# Editing a minibinder against a NarL/FixJ response regulator

The target is an Actinomycetes DNA-binding response regulator of the NarL/FixJ family, containing REC and HTH domains.

Target sequence: MKRPGPIRVVLVDDHTLFREGLKEVLGTASDIEIVGAGGSGPEAVELTAEHEPDVLLLDVEMPGAGVTATIRQVLGQRPDTQIIVLTMHDDAELVREVLEAGASAYLLKTILRDELLAAVRSVRSSANILLAVSRGTVEQLDRRPPGSGGPGEALTQREREIMILASDALSNQQIASRLHITEATVKRHLTNAYAKLNAVSRVDAIRKAVARRIIPDGRRLSR

Starting binder sequence: MDEPPRRNRRFIRRFLREAPGEHIIMHINEKGEIYLLDWDTGLVMSSKGNDNLTTEDFKRIIQ

Co-folded model of the target and the binder:
């Protein structure tokens, strides 16, 4: 039996009073531990490398690609950390951008305590996307559903690694054990990979990845 | 194979007609099934058609 400790959280928000309020809210849950706190994108990258958290709570304060670059940098170093964007910005295009960069959740700061706790706890469930947004943002997302991961977007290094193991007929549990991550994390990476490959099944995804030379043909693997 | 985006568009539009609230929580699981909660009223709907869901059911689903 696996007994995970508390969910380890790094939180990054440049607004000091809000950051202290988040610490109080998260501190009410015995299954959540704050292991680091910072106020900038560079600190988010540093703290996640240092603490290896399960969850990064990341604020968006800068316009443009700053938050997406931070997300990509964090996931480049820590592909298994789940990123929850928590922000005052109610913007459908920003929702799409952060999800495409690899975040698993986008939450308006107007959400209530229980929803924040539920979002942090969702890292223990399989490949999920969670949005807490305005009605208007849902209407705009209706044109292109969130979490579809644009076709043609390249697989991450972690997604490719997991696809290789899947192509060797390892189950999600076996992949999780091999990589020292949870089965839910494996499922999340596979779901993202299937969306990028425009695949309808695991077999279809493996076939497409081999055909596109994203992963090696199993017959050619050296052993 | 069905066209999931078209069905999801109908589902989302139906929810928006029935849900008057301004704060929406949307959950999309690994199968692409969508769960919507109107946080202001507690209305919950699922793209699977389970229309008897409560806010407590929604909380269980996302955890």
């Amino acid at each position: 039996m696996k007994r995970p400790g508390p969910i380890r959280v790094v939180l990054v928000d440049d607004h000091t009073l809000f950051r202290e309020g988040l610490k109080e809210v998260l501190g009410t849950a015995s299954d959540i531990e704050i292991v680091g706190a910072g106020g900038s994108g560079p600190e988010a990258v540093e703290l996640t490398a240092e603490h290896e958290p399960d969850v990064l709570l990341l604020d968006v304060e800068m316009p443009g690609a700053g938050v997406t670059a931070t997300i990509r940098q964090v996931l480049g170093q820590r592909p298994d950390t789940q990123i929850i964007v928590l922000t005052m910005h109610d913007d459908a295009e920003l929702v799409r951008e952060v999800l495409e960069a690899g975040a698993s959740a986008y939450l308006l700061k107007t959400i209530l305590r229980d929803e924040l706790l539920a979002a942090v706890r969702s890292v223990r469930s399989s490949a999920n996307i969670l949005l807490a947004v305005s009605r208007g943002t849902v209407e705009q997302l209706d044109r292109r559903p969130p979490g579809s991961g644009g076709p043609g977007e390249a697989l991450t290094q972690r997604e490719r690694e997991i696809m290789i193991l899947a192509s060797d007929a390892l189950s999600n549990q076996q992949i999780a054990s091999r990589l020292h991550i949870t089965e839910a994390t494996v499922k999340r990476h596979l779901t993202n990979a299937y969306a990028k490959l425009n695949a309808v099944s695991r077999v279809d995804a493996i076939r497409k990845a081999v055909a596109r030379r994203i992963i090696p043909d199993g017959r050619r693997l050296s052993r | 194979m069905d066209e999931p985006p078209r069905r999801n568009r109908r589902f989302i539009r139906r929810f928006l007609r029935e849900a008057p609230g301004e704060h929406i929580i949307m959950h999309i699981n690994e199968k692409g099934e969508i769960y919507l909660l109107d946080w202001d009223t507690g209305l919950v709907m699922s793209s699977k058609g389970n229309d008897n869901l409560t806010t407590e059911d929604f909380k269980r689903i996302i955890q």

All structures and binding outcomes here are computed predictions, with no affinity measurements behind them.

## Step 1: E30D

Binder loop residue E30 makes a backbone-to-backbone hydrogen bond with target A127. What happens when it is shortened to aspartate?

Prediction: Computed affinity is about the same. D30 keeps the bond and adds a salt bridge to target K187, without evident benefit. The starting design remains the parent, meaning the best design so far, on which the next edit is made.

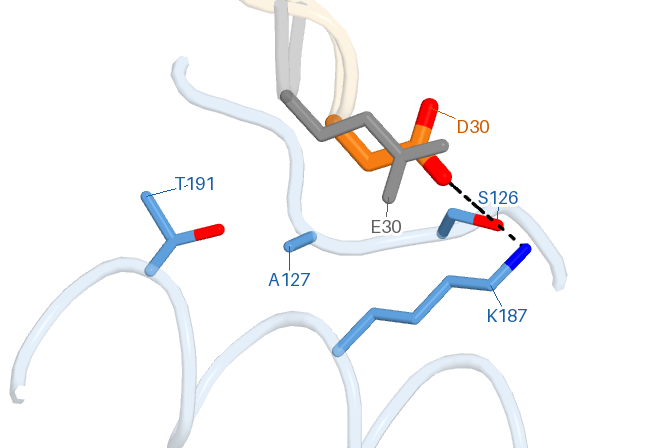
E30D is shown with the old side chain in gray, the new one in orange, and target S126, A127, K187 and T191 in blue. Each close-up shows one of several predicted models, with close polar atoms joined by dashes; the description keeps to bonds found in a majority of the models.

## Step 2: N8K and I25L

Binder N8, in the first helix, has no consistent target contact, while I25, in the first strand, rests against target E115 and A132. Do a new charge and a differently branched side chain matter?

Prediction: The variant is expected to bind much like the parent. K8 only grazes target D142, and L25 keeps isoleucine's partners, suggesting that either hydrophobic shape fits. Neither edit is kept.

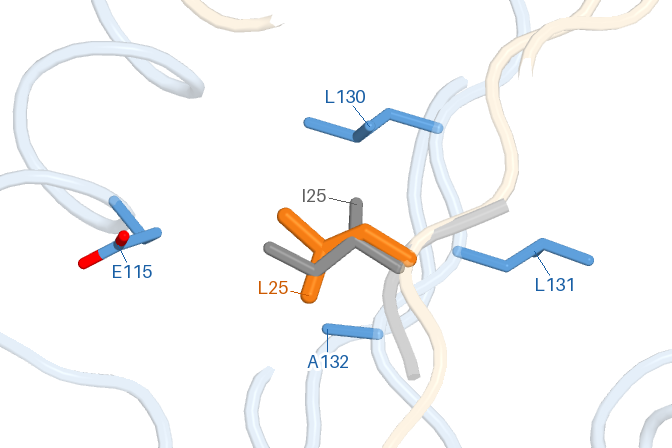
I25L is shown with target E115, L130, L131 and A132.

## Step 3: H23R

H23, in the binder's first strand, only brushes target T110 and V133. How does a longer, positively charged arginine fare?

Prediction: The edit is predicted to boost binding. R23 lies against target I111, which binder W39 now contacts too. Arginine's reach probably helps it meet this hydrophobic loop residue. H23R is carried forward.

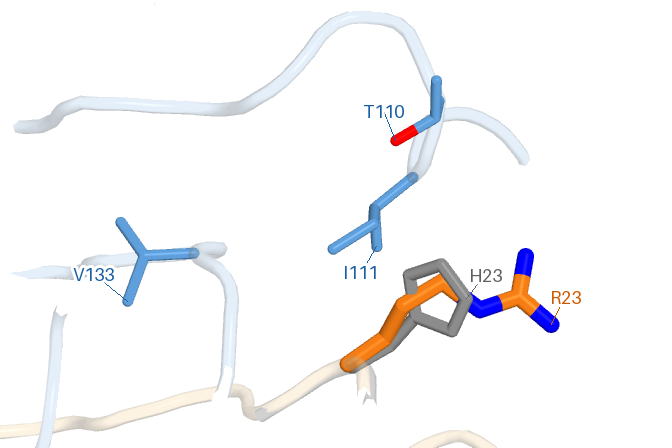
H23R is shown with target T110, I111 and V133.

## Step 4: K59F

K59, in the binder's second helix, forms a salt bridge with target D114. What comes of trading its charge for an aromatic ring?

Prediction: Modelled affinity hardly moves. F59 settles against target E115 and A118, but the salt bridge goes, as does the contact between binder W39 and target I111. Gains and losses may cancel, and the parent stays.

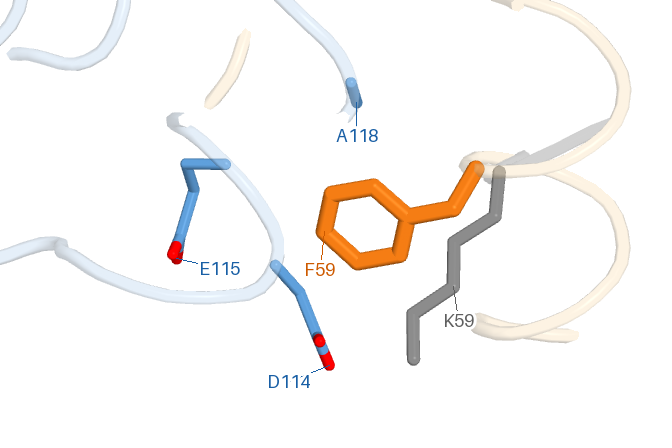
K59F is shown with target D114, E115 and A118.

## Step 5: W39A

Binder loop residue W39 leans on target I111, R113 and E115. What follows when this large ring is cut back to a methyl group?

Prediction: The variant is expected to be a stronger binder. A39 hardly reaches target E115, but binder R23 now forms a salt bridge with that glutamate and contacts target L112. Binder I62 also meets target S122. The tryptophan may have kept arginine from a more favorable position. W39A joins the parent.

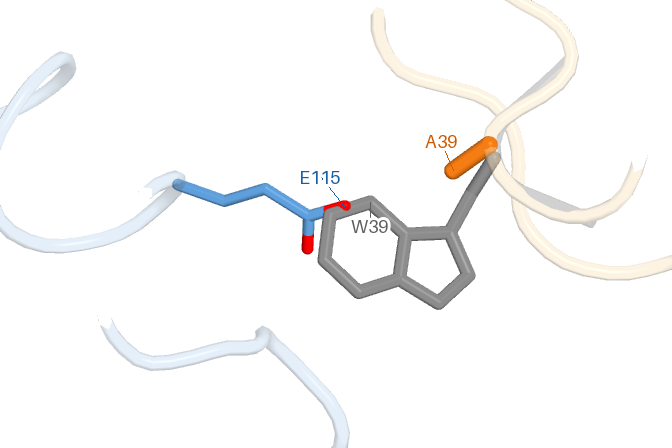
W39A is shown near target E115, with the old binder laid onto the new pose.

## Step 6: M1F

M1, at the binder's amino terminus, has no settled contact with the target. Does phenylalanine make a difference here?

Prediction: Binding is predicted to stay about level. F1 reaches target L99, L131 and L141, a chemically suitable hydrophobic patch, so the contacts do not explain the lack of gain. The edit is not kept.

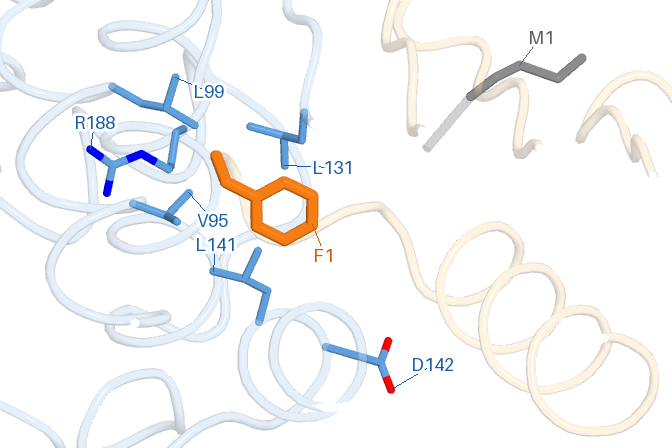
M1F is shown with target residues including L99, L131 and L141, with the old binder laid onto the new pose.

## Step 7: P5L and K59F

Binder P5, in the first helix, has no stable target partner, and K59 now only skims target D114 and A118. What do leucine and phenylalanine do together?

Prediction: Predicted affinity increases. L5 lightly touches target L141, and F59 rests on target E115 and A118. Binder M1 gains contact with target L99, and binder D2 forms a salt bridge with target R96.

Replacing proline may let the start of the helix settle differently, and K59 has no salt bridge to lose this time. Step 4 tested K59F on a different parent, so neither edit can take sole credit. Both are carried forward.

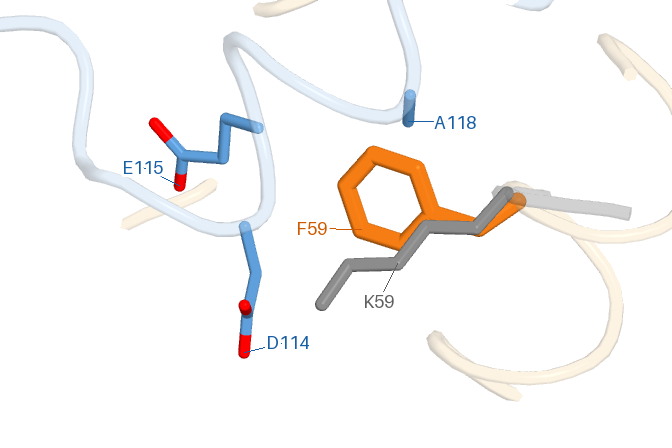
K59F is shown beside target D114, E115 and A118.

## Step 8: F59Y

The binder's F59 ring sits against target E115 and A118. What does adding a hydroxyl group do?

Prediction: The variant is predicted to bind about as well as the parent. Y59 keeps only the contact with target A118, which binder Q63 loses. Either ring seems acceptable, and F59 stays.

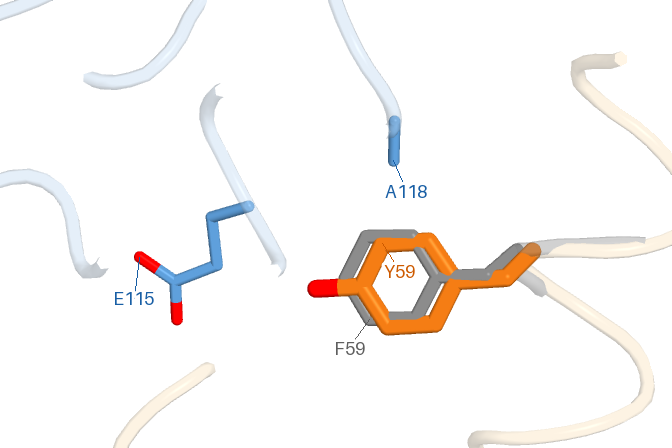
F59Y is shown with target E115 and A118.

## Step 9: A19G and I62W

Binder loop residue A19 hydrogen-bonds through its backbone to target R135, while I62, in the second helix, contacts target S122 and L130. What if the first shrinks and the second grows?

Prediction: The pair is predicted to diminish binding. G19 keeps its bond, and W62 adds contacts with target A118 and A119. However, binder I25 loses target L130, and binder Q63 loses target A118 and R121. Tryptophan may displace its neighbors, or glycine may loosen the loop; this step cannot separate the two. Both edits are dropped.

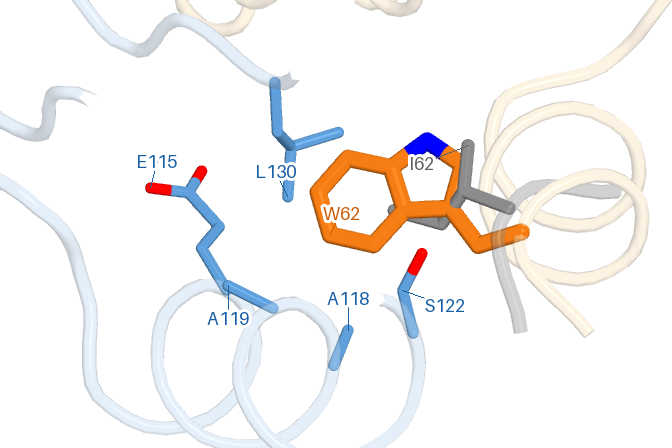
I62W is shown with target E115, A118, A119, S122 and L130.

## Step 10: R23P and Q63M

Binder R23 contacts target L112 and pairs with target E115, while the binder's terminal Q63 lies against target A118 and R121. How do proline and methionine compare?

Prediction: The variant is expected to be a weaker binder. P23 only grazes target I111, A132 and V133, and M63 scarcely reaches target R124. The salt bridge disappears, along with the backbone-to-backbone bond between binder E22 and target R135. Proline lacks an amide hydrogen and may distort the strand, though either edit could be responsible. Neither is kept.

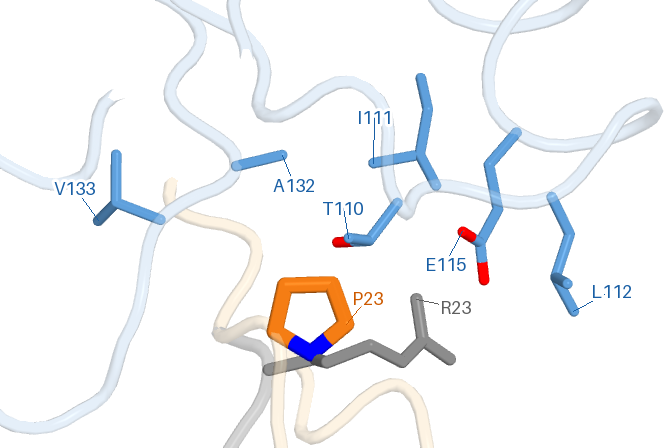
R23P is shown with target residues including I111, L112, E115, A132 and V133.

## Step 11: R23E and F59Y

Binder R23 and F59 both meet target E115, one through a salt bridge and the other through packing. What results from reversing the charge at 23 while placing tyrosine at 59?

Prediction: Predicted affinity decreases. E23 puts a negative charge beside target E115, while Y59 hydrogen-bonds to that same residue. F59Y alone changed little in step 8, so the likely cause is repulsion replacing attraction at binder position 23. The parent is unchanged.

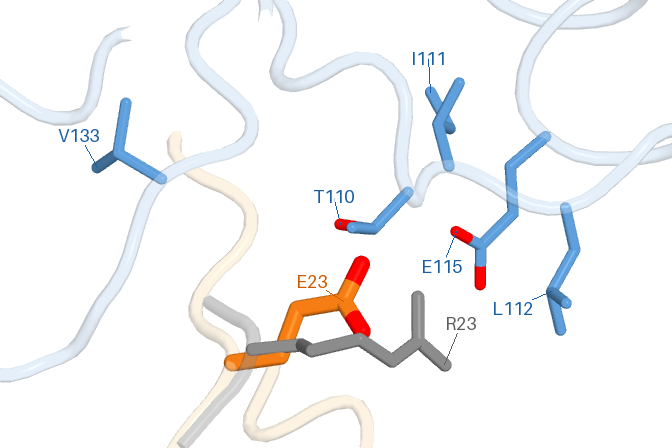
R23E is shown with target T110, I111, L112, E115 and V133.

## Step 12: R9A

R9, in the binder's first helix, engages target D142 through a salt bridge and a hydrogen bond to its backbone. What is the effect of trimming it to alanine?

Prediction: Expected binding is roughly unchanged. A9 has only faint contact with target D142. Binder R13 also pairs with that aspartate, which may make R9 dispensable. The edit is not adopted.

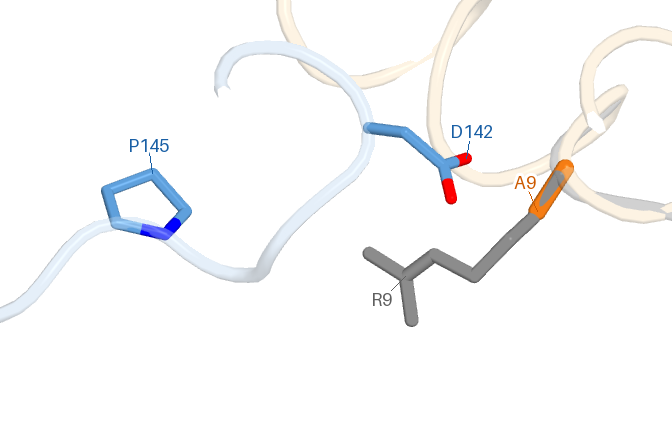
R9A is shown with target D142 and P145.

## Step 13: E30H

In the current parent, binder E30 hydrogen-bonds through its backbone to target N128. Does histidine alter the picture?

Prediction: Computed affinity stays close to the parent's. H30 makes the same bond. As in step 1, a backbone interaction appears to tolerate a change of side chain. E30 remains.

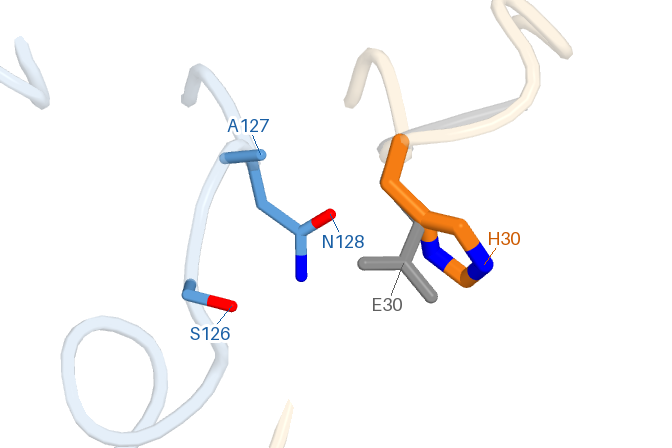
E30H is shown with target S126, A127 and N128.

## Step 14: D2I

D2, at the start of the binder's first helix, forms a salt bridge with target R96. How does a hydrophobic isoleucine do in its place?

Prediction: The variant is predicted to bind similarly. I2 only brushes target R96, while binder M1 picks up target I129. That contact may compensate, or the salt bridge may be worth little. The parent keeps D2.

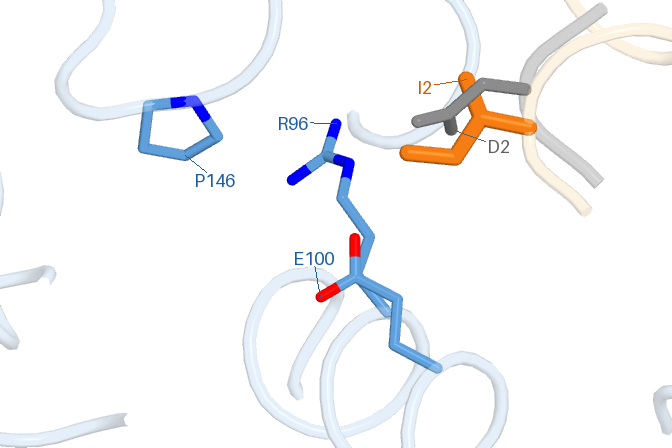
D2I is shown with target R96, E100 and P146.

## Step 15: D2Q

What if binder D2, the charged partner of target R96, instead becomes a polar but neutral glutamine?

Prediction: Modelled binding again holds steady. Q2 makes only glancing contact with target R96, E100 and P145. Together with step 14, this suggests that the salt bridge contributes little. The edit is set aside.

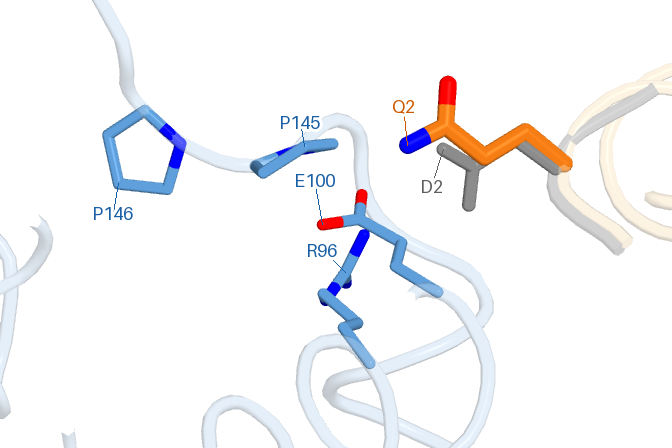
D2Q is shown with target R96, E100, P145 and P146.

## Step 16: P20L

Binder loop residue P20 lies just within reach of target R135. What happens when its rigid ring gives way to leucine?

Prediction: No appreciable change in binding is expected. L20 finds no lasting target partner, so its hydrophobic surface probably goes unused. P20 is retained.

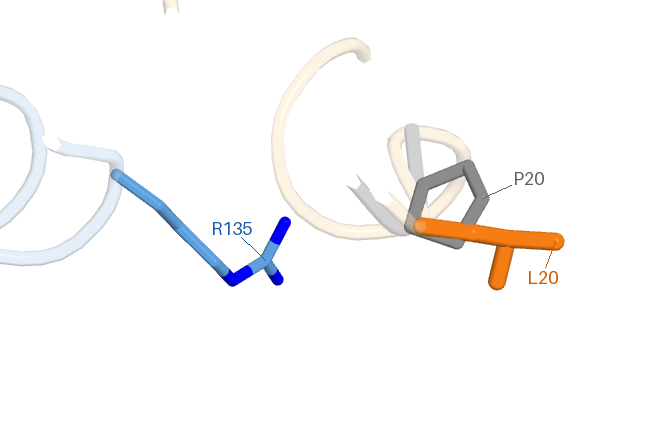
P20L is shown with target R135.

## Step 17: I12L and L16M

In the binder's first helix, I12 lightly touches target V138 and D142, while L16 nestles against target R135, V138 and E139. Do two conservative edits shift the balance?

Prediction: Predicted affinity is much the same. L12 stays at the fringe of target D142, and M16 preserves leucine's contacts, including a backbone hydrogen bond to target R135. This surface seems to accept similar hydrophobic side chains. Neither edit is kept.

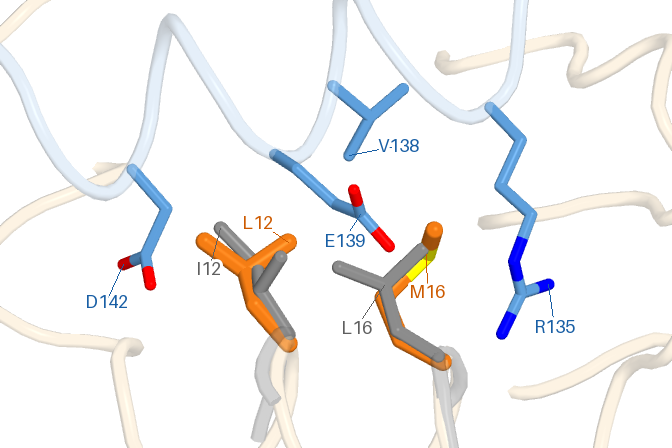
L16M and I12L are shown with target R135, V138, E139 and D142.

## The resulting design and the target's preferences

The best design overall comes from step 7 and carries P5L, H23R, W39A and K59F. It is predicted to bind far better than the start, and its interface is modelled with confidence.

Final binder sequence: MDEPLRRNRRFIRRFLREAPGERIIMHINEKGEIYLLDADTGLVMSSKGNDNLTTEDFFRIIQ

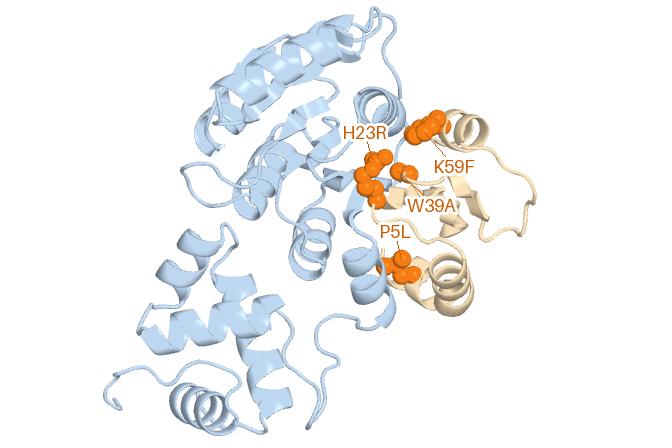
The whole final complex is shown with the target in pale blue, the binder in pale orange, and side chains that differ from the start as orange spheres.

The predictions favor a binder that pairs its first strand with the target's strand. Binder I24, M26 and I28 make backbone hydrogen bonds with target V133, L131 and I129, and binder E22 extends the pairing to target R135. Hydrophobic side chains flank this seam: binder L16, I24 and M26 gather around target V138, while binder I25 and I62 cover target L130. Binder positions 24, 26 and 28 were never edited, so their importance is inferred from structure alone.

The clearest predicted preference lies near target L112 and E115: arginine at binder position 23, with a small residue at 39 that appears to leave it room. Leucine at binder position 5 and phenylalanine at 59 are favored as a pair, and tyrosine serves about equally at 59. Binder positions 1, 2, 9, 20 and 30 tolerate the edits tried, so an added contact or salt bridge need not raise predicted affinity.

The predictions argue against a negative charge at binder position 23 and against tryptophan at 39. They also disfavor R23P with Q63M, and A19G with I62W, which suggests caution with proline in the pairing strand and extra bulk beside it.